The target is an ArsR family transcriptional regulator from Actinomycetes.

Target sequence: MARTLKALADPTRLRLLSHIAAQGCESVCACDLLDVVDISQPTISHHLKKLVDAGLLTRDQRGKWAHYSVVHETFVDLRRFLDLA

Starting minibinder: NHLSESFLERVGFYLMIFMPEMPKGGEEEDGKRAAKALDEAADILENAPESETEEEVLKKILSVFQDALNQ

Structure prediction before any mutation:
Amino acid sequence: MARTLKALADPTRLRLLSHIAAQGCESVCACDLLDVVDISQPTISHHLKKLVDAGLLTRDQRGKWAHYSVVHETFVDLRRFLDLA
Amino acid sequence: NHLSESFLERVGFYLMIFMPEMPKGGEEEDGKRAAKALDEAADILENAPESETEEEVLKKILSVFQDALNQ
């Protein structure tokens, strides 16, 4: 819970999550995320790792670039917890 | 940036409530609606002038979420 709230409490991570969510079922290549935010690649990787560690994204290394997808089940499970069962 | 960490955590809490209502197992339209709301919330957070109170910022973000749920 607290780790997940902290992962969401950052405008840069919200923009990354926004872009990946916009693709629906499709994964997003990390290379495309370089154009979404005006920050360095190591900083983007740090943010994405926080989102993966929080269970909000999955990461799939595809050769040179990792690909990311939204984990919808994490949001459903958190809602059930917050909805008091 | 004049917004406290505790305020940003409150925004995260509303996102957690909001997001399960929008993403529905791969539905593309729900993903686009969620994405738009998240991007608008990020814009509000990044561009909030120092003259704007945390309450004013929160009202804008909640309005974005409410509008997204009504689409």
């Amino acid at each position: 819970m607290a780790r997940t709230l902290k992962a969401l409490a950052d405008p840069t991570r919200l923009r990354l999550l926004s872009h990946i969510a916009a693709q629906g079922c499709e994964s997003v290549c990390a290379c495309d995320l370089l154009d979404v935010v005006d920050i360095s690649q190591p900083t983007i990787s740090h943010h994405l790792k926080k989102l993966v560690d929080a269970g909000l994204l999955t990461r799939d290394q595809r050769g040179k670039w990792a690909h990311y997808s939204v984990v919808h089940e994490t949001f459903v499970d958190l809602r059930r917890f917050l909805d008091l069962a | 940036n004049h917004l406290s960490e505790s305020f940003l955590e409150r925004v995260g809490f509303y996102l957690m409530i909001f997001m399960p209502e929008m993403p529905k197992g791969g539905e593309e339209e729900d993903g686009k609606r969620a994405a738009k709301a998240l991007d608008e919330a990020a814009d509000i957070l990044e561009n909030a002038p120092e003259s704007e109170t945390e309450e004013e910022v929160l009202k804008k973000i909640l309005s974005v979420f409410q509008d997204a749920l009504n689409q």

Every structure and outcome here is predicted by computer rather than measured.

What happens with P23→L, on the binder's first helix, where proline only grazes the target's H72? The variant outperforms the start in silico and becomes the best design so far. Leucine makes light contact with the target's F75, while the binder's D39 loses its salt bridge to target R15. A longer hydrophobic side chain may suit the surface near F75, though so light a contact explains little.

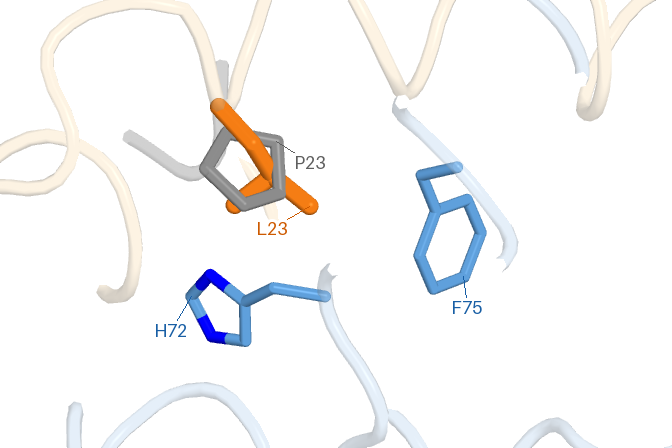
P23→L beside target H72 and F75, with the old side chain in gray, the new one in orange and target residues in blue. Only one of the repeated predictions is pictured each time, with dashes for its possible hydrogen bonds; the text follows the consensus of the predictions, so the two can differ.

With L23 carried forward, how does I17→K fare, at a first-helix position that just brushes the target's L82? It ranks lower, so isoleucine stays. Lysine comes near the target's R79 and D83 but forms no salt bridge. The swap probably gives up a little hydrophobic contact without finding a firm partner for the new charge.

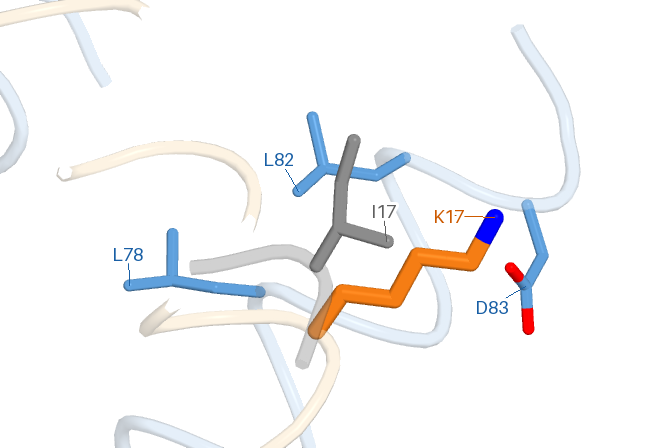
I17→K, shown with target L78, L82 and D83.

What about L8→E, where the binder's first helix rests a leucine against the target's A9? Predicted binding is essentially unchanged, and the swap is not kept. Glutamate lies against target K6 and A9, and the binder shifts. Its L23 gains contact with target V70, its A42 with target L14, and its D39 pairs with target R15 again, but its M16 loses target T4, L8 and L78. These gains and losses may cancel.

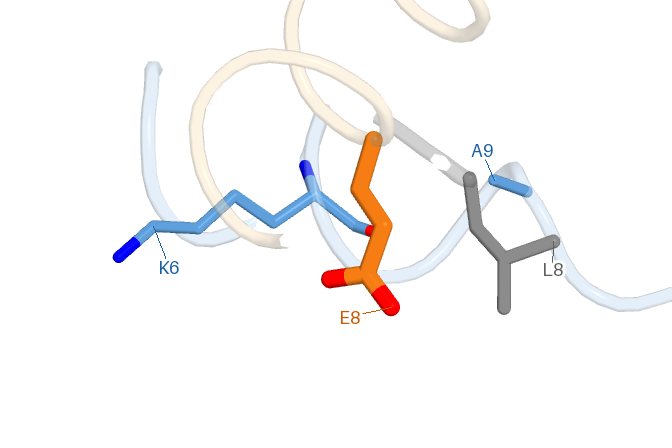
L8→E on the binder, next to target K6 and A9.

On the second helix, E46 lies against the target's P11 and forms a salt bridge with its R15. What does E46→Y do? Predicted binding is sharply reduced, and the swap is dropped. The binder can no longer be placed reliably, so there are no new contacts to read. One possibility is that a large, rigid ring fits poorly beside target P11.

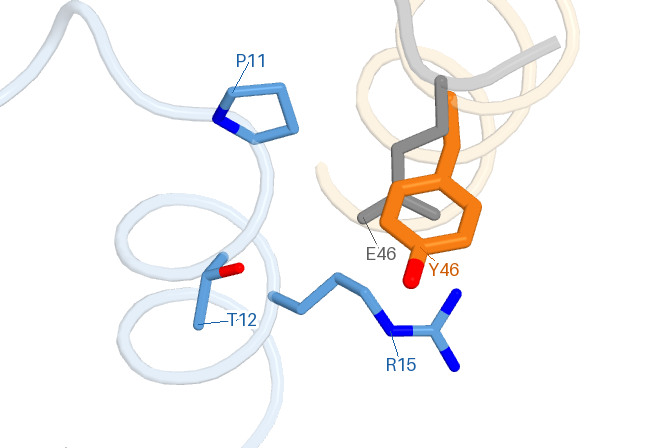
E46→Y, with target P11, T12 and R15.

How does the second helix take G31→V, where glycine only skims the target's A21 and A22? The variant ranks far lower than the best design so far and is set aside. Its position on the target is uncertain. Valine branches right next to the backbone, so it may crowd this close approach without reaching any useful surface beyond.

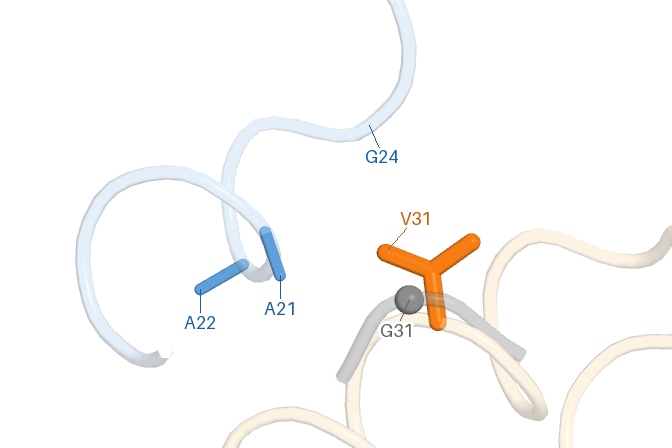
G31→V laid onto the earlier design's pose, with target A21, A22 and G24.

A turn further along, the binder's A35 sits against target S18 and A22, and its backbone makes a hydrogen bond to that serine. What follows from A35→L? It underperforms by a wide margin in silico, so alanine remains. No dependable arrangement of the complex emerges. The two helices probably meet too closely here for leucine, whose bulk would push them apart and strain the hydrogen bond.

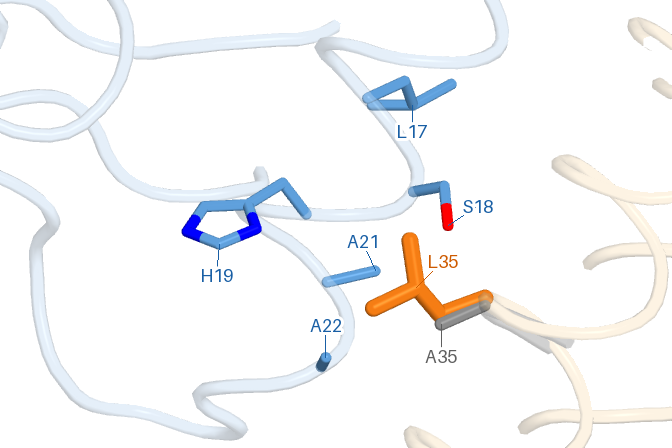
A35→L overlaid on the earlier design's pose, among target L17, S18, H19, A21 and A22.

Back on the first helix, what is the effect of E9→S, where glutamate lies along the target's K6 and forms a salt bridge with it? Predicted binding is reduced, and glutamate is retained. Serine has only glancing contact with target L5 and A9. Short and uncharged, it apparently replaces neither the reach of glutamate nor its attraction to the lysine.

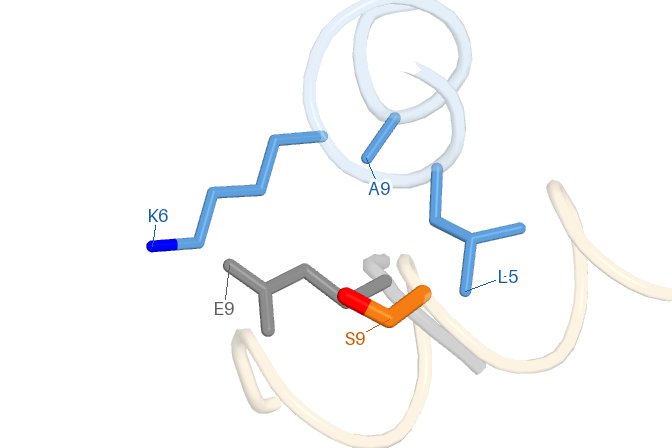
E9→S, shown with target L5, K6 and A9.

What if the binder's G31, still just skimming target A21 and A22, is changed by G31→Y? This variant ranks higher, and Y31 joins L23 in the best design so far. Tyrosine settles against target A21 and G24. The binder's A35 also gains contact with target A21, and its D39 trades a hydrogen bond to target S18 for a salt bridge to target R15. Unlike valine, tyrosine is unbranched at its first side-chain carbon, which may let it clear the nearby helix and lay its ring further out.

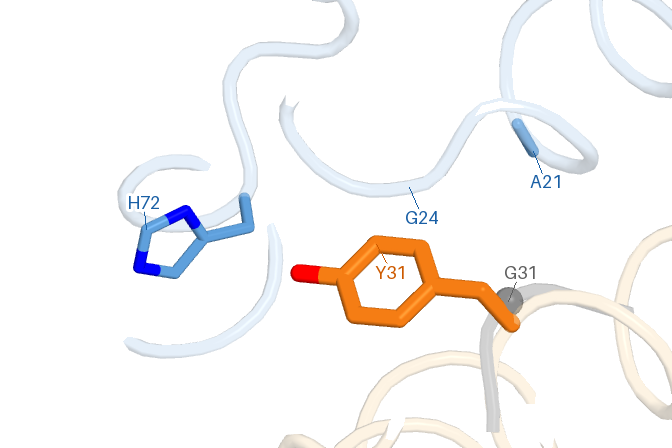
G31→Y, with target A21, G24 and H72.

The binder's L15, on the first helix, nestles against the target's L8 and L14. How does L15→K compare? It ranks far lower and is discarded. The prediction gives no trustworthy placement for the binder. A likely reason is that lysine would have to shed water to sit between leucines, which offer its charge nothing in return.

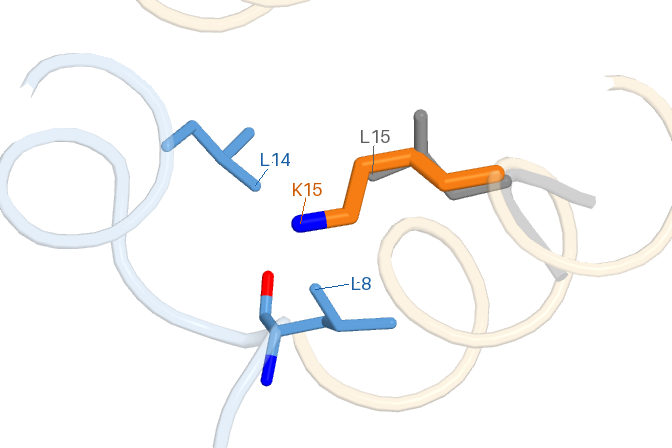
L15→K placed on the earlier design's pose, beside target L8 and L14.

What does E46→I make of the second-helix site where glutamate touches target P11 and pairs with target R15? Predicted binding is greatly improved, so the best design so far now carries P23→L + G31→Y + E46→I. Isoleucine keeps the contact with P11 and gives up the salt bridge, which is evidently dispensable. A compact hydrophobic side chain may match the proline ring better than either charged glutamate or bulky tyrosine, and the binder's D39 and D43 remain available to pair with the arginine.

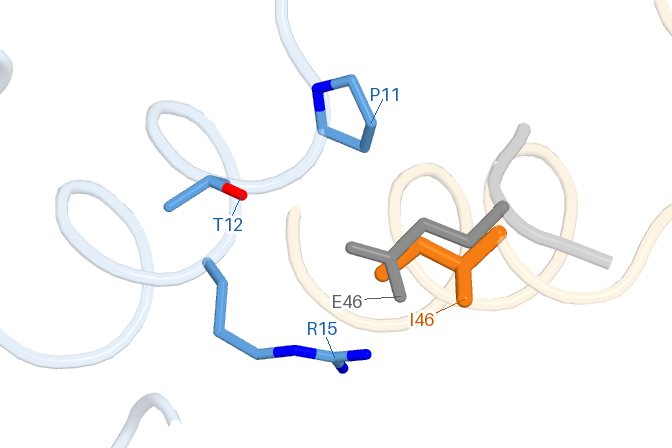
E46→I, with target P11, T12 and R15.

In this design, the binder's Y31 lies against target G24, V70 and H72 and makes a hydrogen bond to the histidine. Where does Y31→I rank? Far lower, so tyrosine stays. Isoleucine contacts target A21 and H72 but loses G24, V70 and the hydrogen bond, and the binder's A42 comes away from target P11. Taken with the valine result, this suggests that the site rewards tyrosine's reach and polar tip and tolerates branching near the backbone poorly.

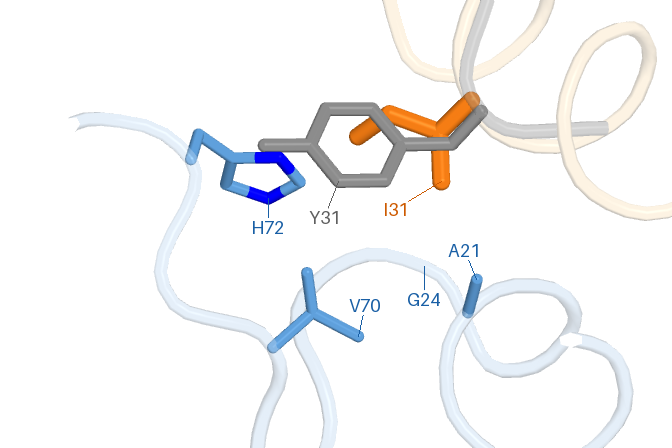
Y31→I among target A21, G24, V70 and H72.

What happens with L23→D, now that this first-helix leucine rests on the target's F75? The variant underperforms badly in silico, and leucine is kept. No reliable picture of the complex results. Aspartate is short and charged, probably a poor partner for a phenyl ring, which agrees with the earlier gain from putting leucine here.

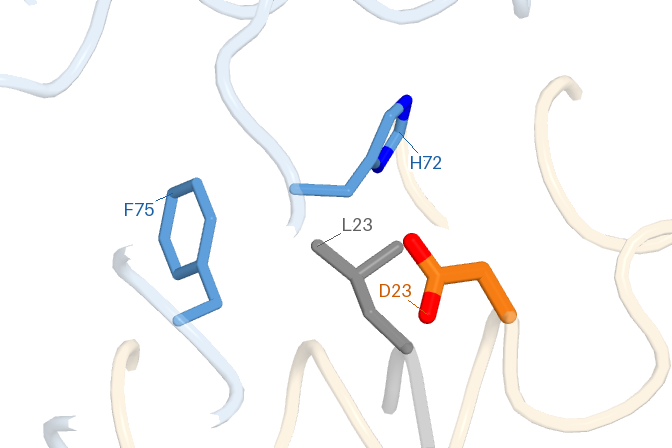
L23→D beside target H72 and F75.

Near the end of the second helix, L45 also leans on the target's P11. How does L45→W fare? Predicted binding is much reduced, and the swap is rejected. Tryptophan contacts target M1, A2 and L5 instead, with the binder in a different pose. The large indole may not fit beside the proline, and its new contacts seem not to repay the loss of the earlier arrangement.

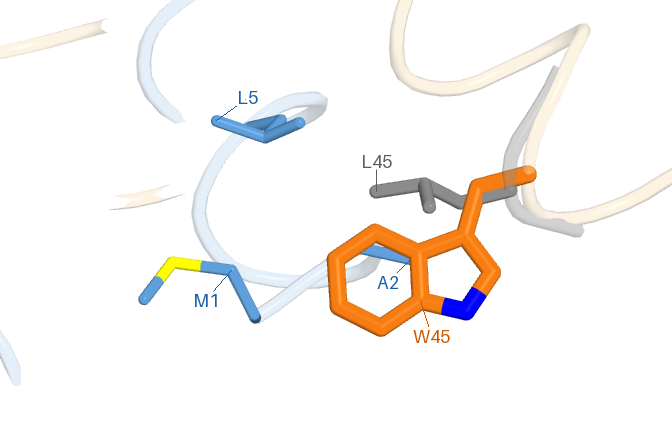
L45→W with the old binder laid onto the new pose, showing target M1, A2 and L5.

What about L15→I, which puts an isomer in place of the binder leucine lying against target L8 and L14? The variant ranks far lower, leaving leucine in place. Isoleucine touches target L5 instead of those two residues. Since both lysine and isoleucine fall short, the site probably needs leucine's shape as well as its hydrophobicity: moving the branch toward the backbone changes which space the side chain fills.

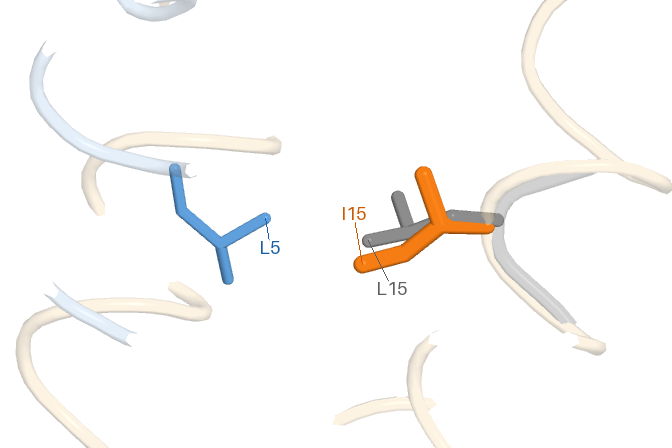
L15→I near target L5, with the old binder overlaid on the new pose.

Early in the second helix, E28 has only faint contact with the target's Q23, G24 and C25. What comes of E28→D? It strongly underperforms the best design so far in silico and is not carried forward. The binder docks differently, with aspartate forming a salt bridge to target R15. The original contacts do not explain so large a loss, although aspartate's weaker preference for helices might contribute.

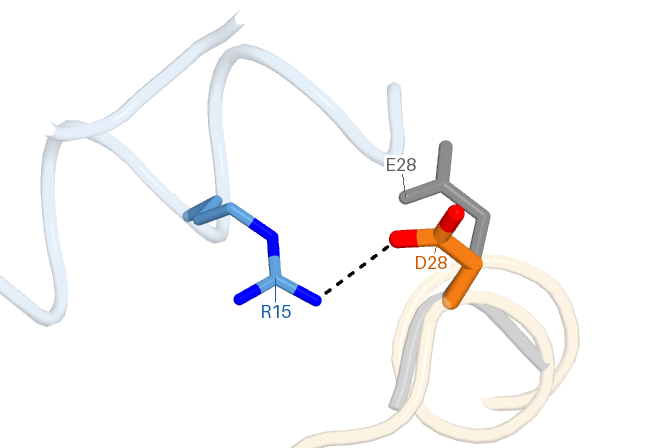
E28→D and target R15, with the old binder superimposed on the new pose.

How does the first helix respond to M19→W, where methionine lies against the target's F75? Predicted binding is steeply reduced, so methionine remains. Tryptophan reaches target L8, L14 and L17, and the binder shifts. Its L38 gains target L14, but its L15 loses that residue and its M16 loses target M1 and L5. The ring appears to claim hydrophobic surface at its neighbors' expense.

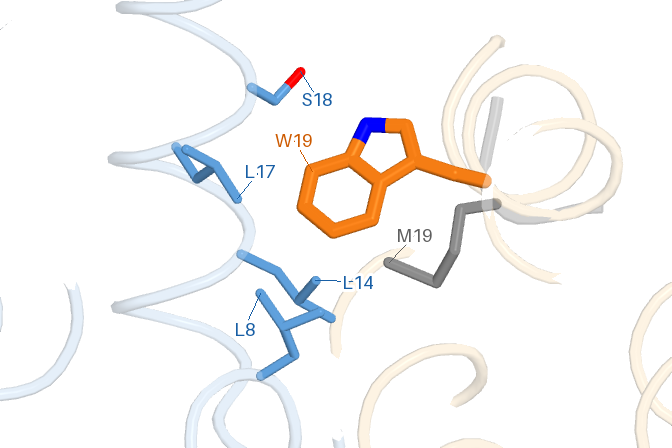
M19→W with the old binder laid onto the new pose, among target L8, L14, L17 and S18.

Next door, the binder's P20 tucks against target F75, L78 and R79. What does P20→D bring? The variant ranks far lower, and proline stays. Aspartate holds no consistent contact with the target, and the binder's M16 loses target M1 and L5. Proline's compact, nonpolar ring probably suits this patch, and having an arginine nearby does not guarantee an acid a salt bridge.

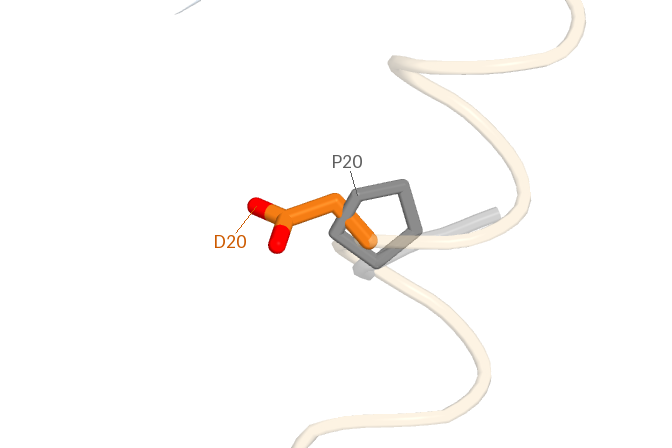
P20→D with the old binder overlaid on the new pose, where no target residue is close enough to be drawn.

The best design overall carries P23→L + G31→Y + E46→I. It ranks far higher than the start, and its interface is predicted with confidence.

Final sequence: NHLSESFLERVGFYLMIFMPEMLKGGEEEDYKRAAKALDEAADILINAPESETEEEVLKKILSVFQDALNQ

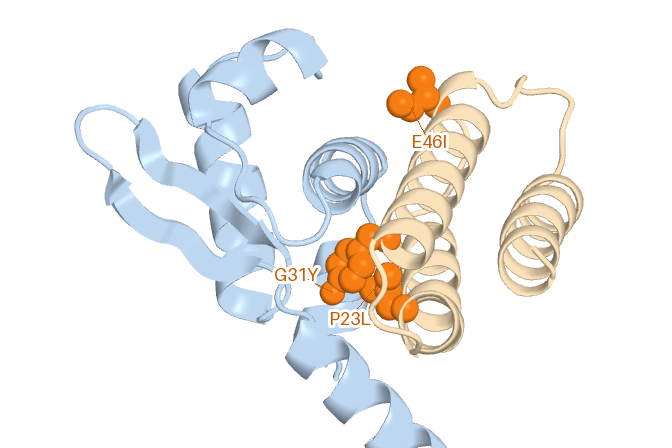
The whole final complex, with the target in pale blue, the binder in pale orange and the side chains changed by P23→L + G31→Y + E46→I as orange spheres.

So what does this target want from a binder? On the first helix, the predictions favor a closely fitted hydrophobic face: L15 against target L8 and L14, M16 against target M1, T4 and L5, and M19, P20 and L23 around target F75. At the edges, the binder's E9 lies along target K6 and its E21 pairs with target R79.

On the second helix, they favor tyrosine at 31 to reach target V70 and H72, a small alanine at 35 against target S18, and L38 against target L17. The binder's D39 and D43 supply negative charge for target R15, while its A42, L45 and I46 surround target P11 with aliphatic side chains.

The predictions argue against lysine at binder positions 15 or 17, aspartate at 20, 23 or 28, and serine at 9. They also disfavor branching next to the backbone at 15 and 31, extra bulk at 35, and large aromatic rings at 19, 45 and 46. Hydrophobic side chains are favored across much of this interface, but each needs the size and shape its own site can take.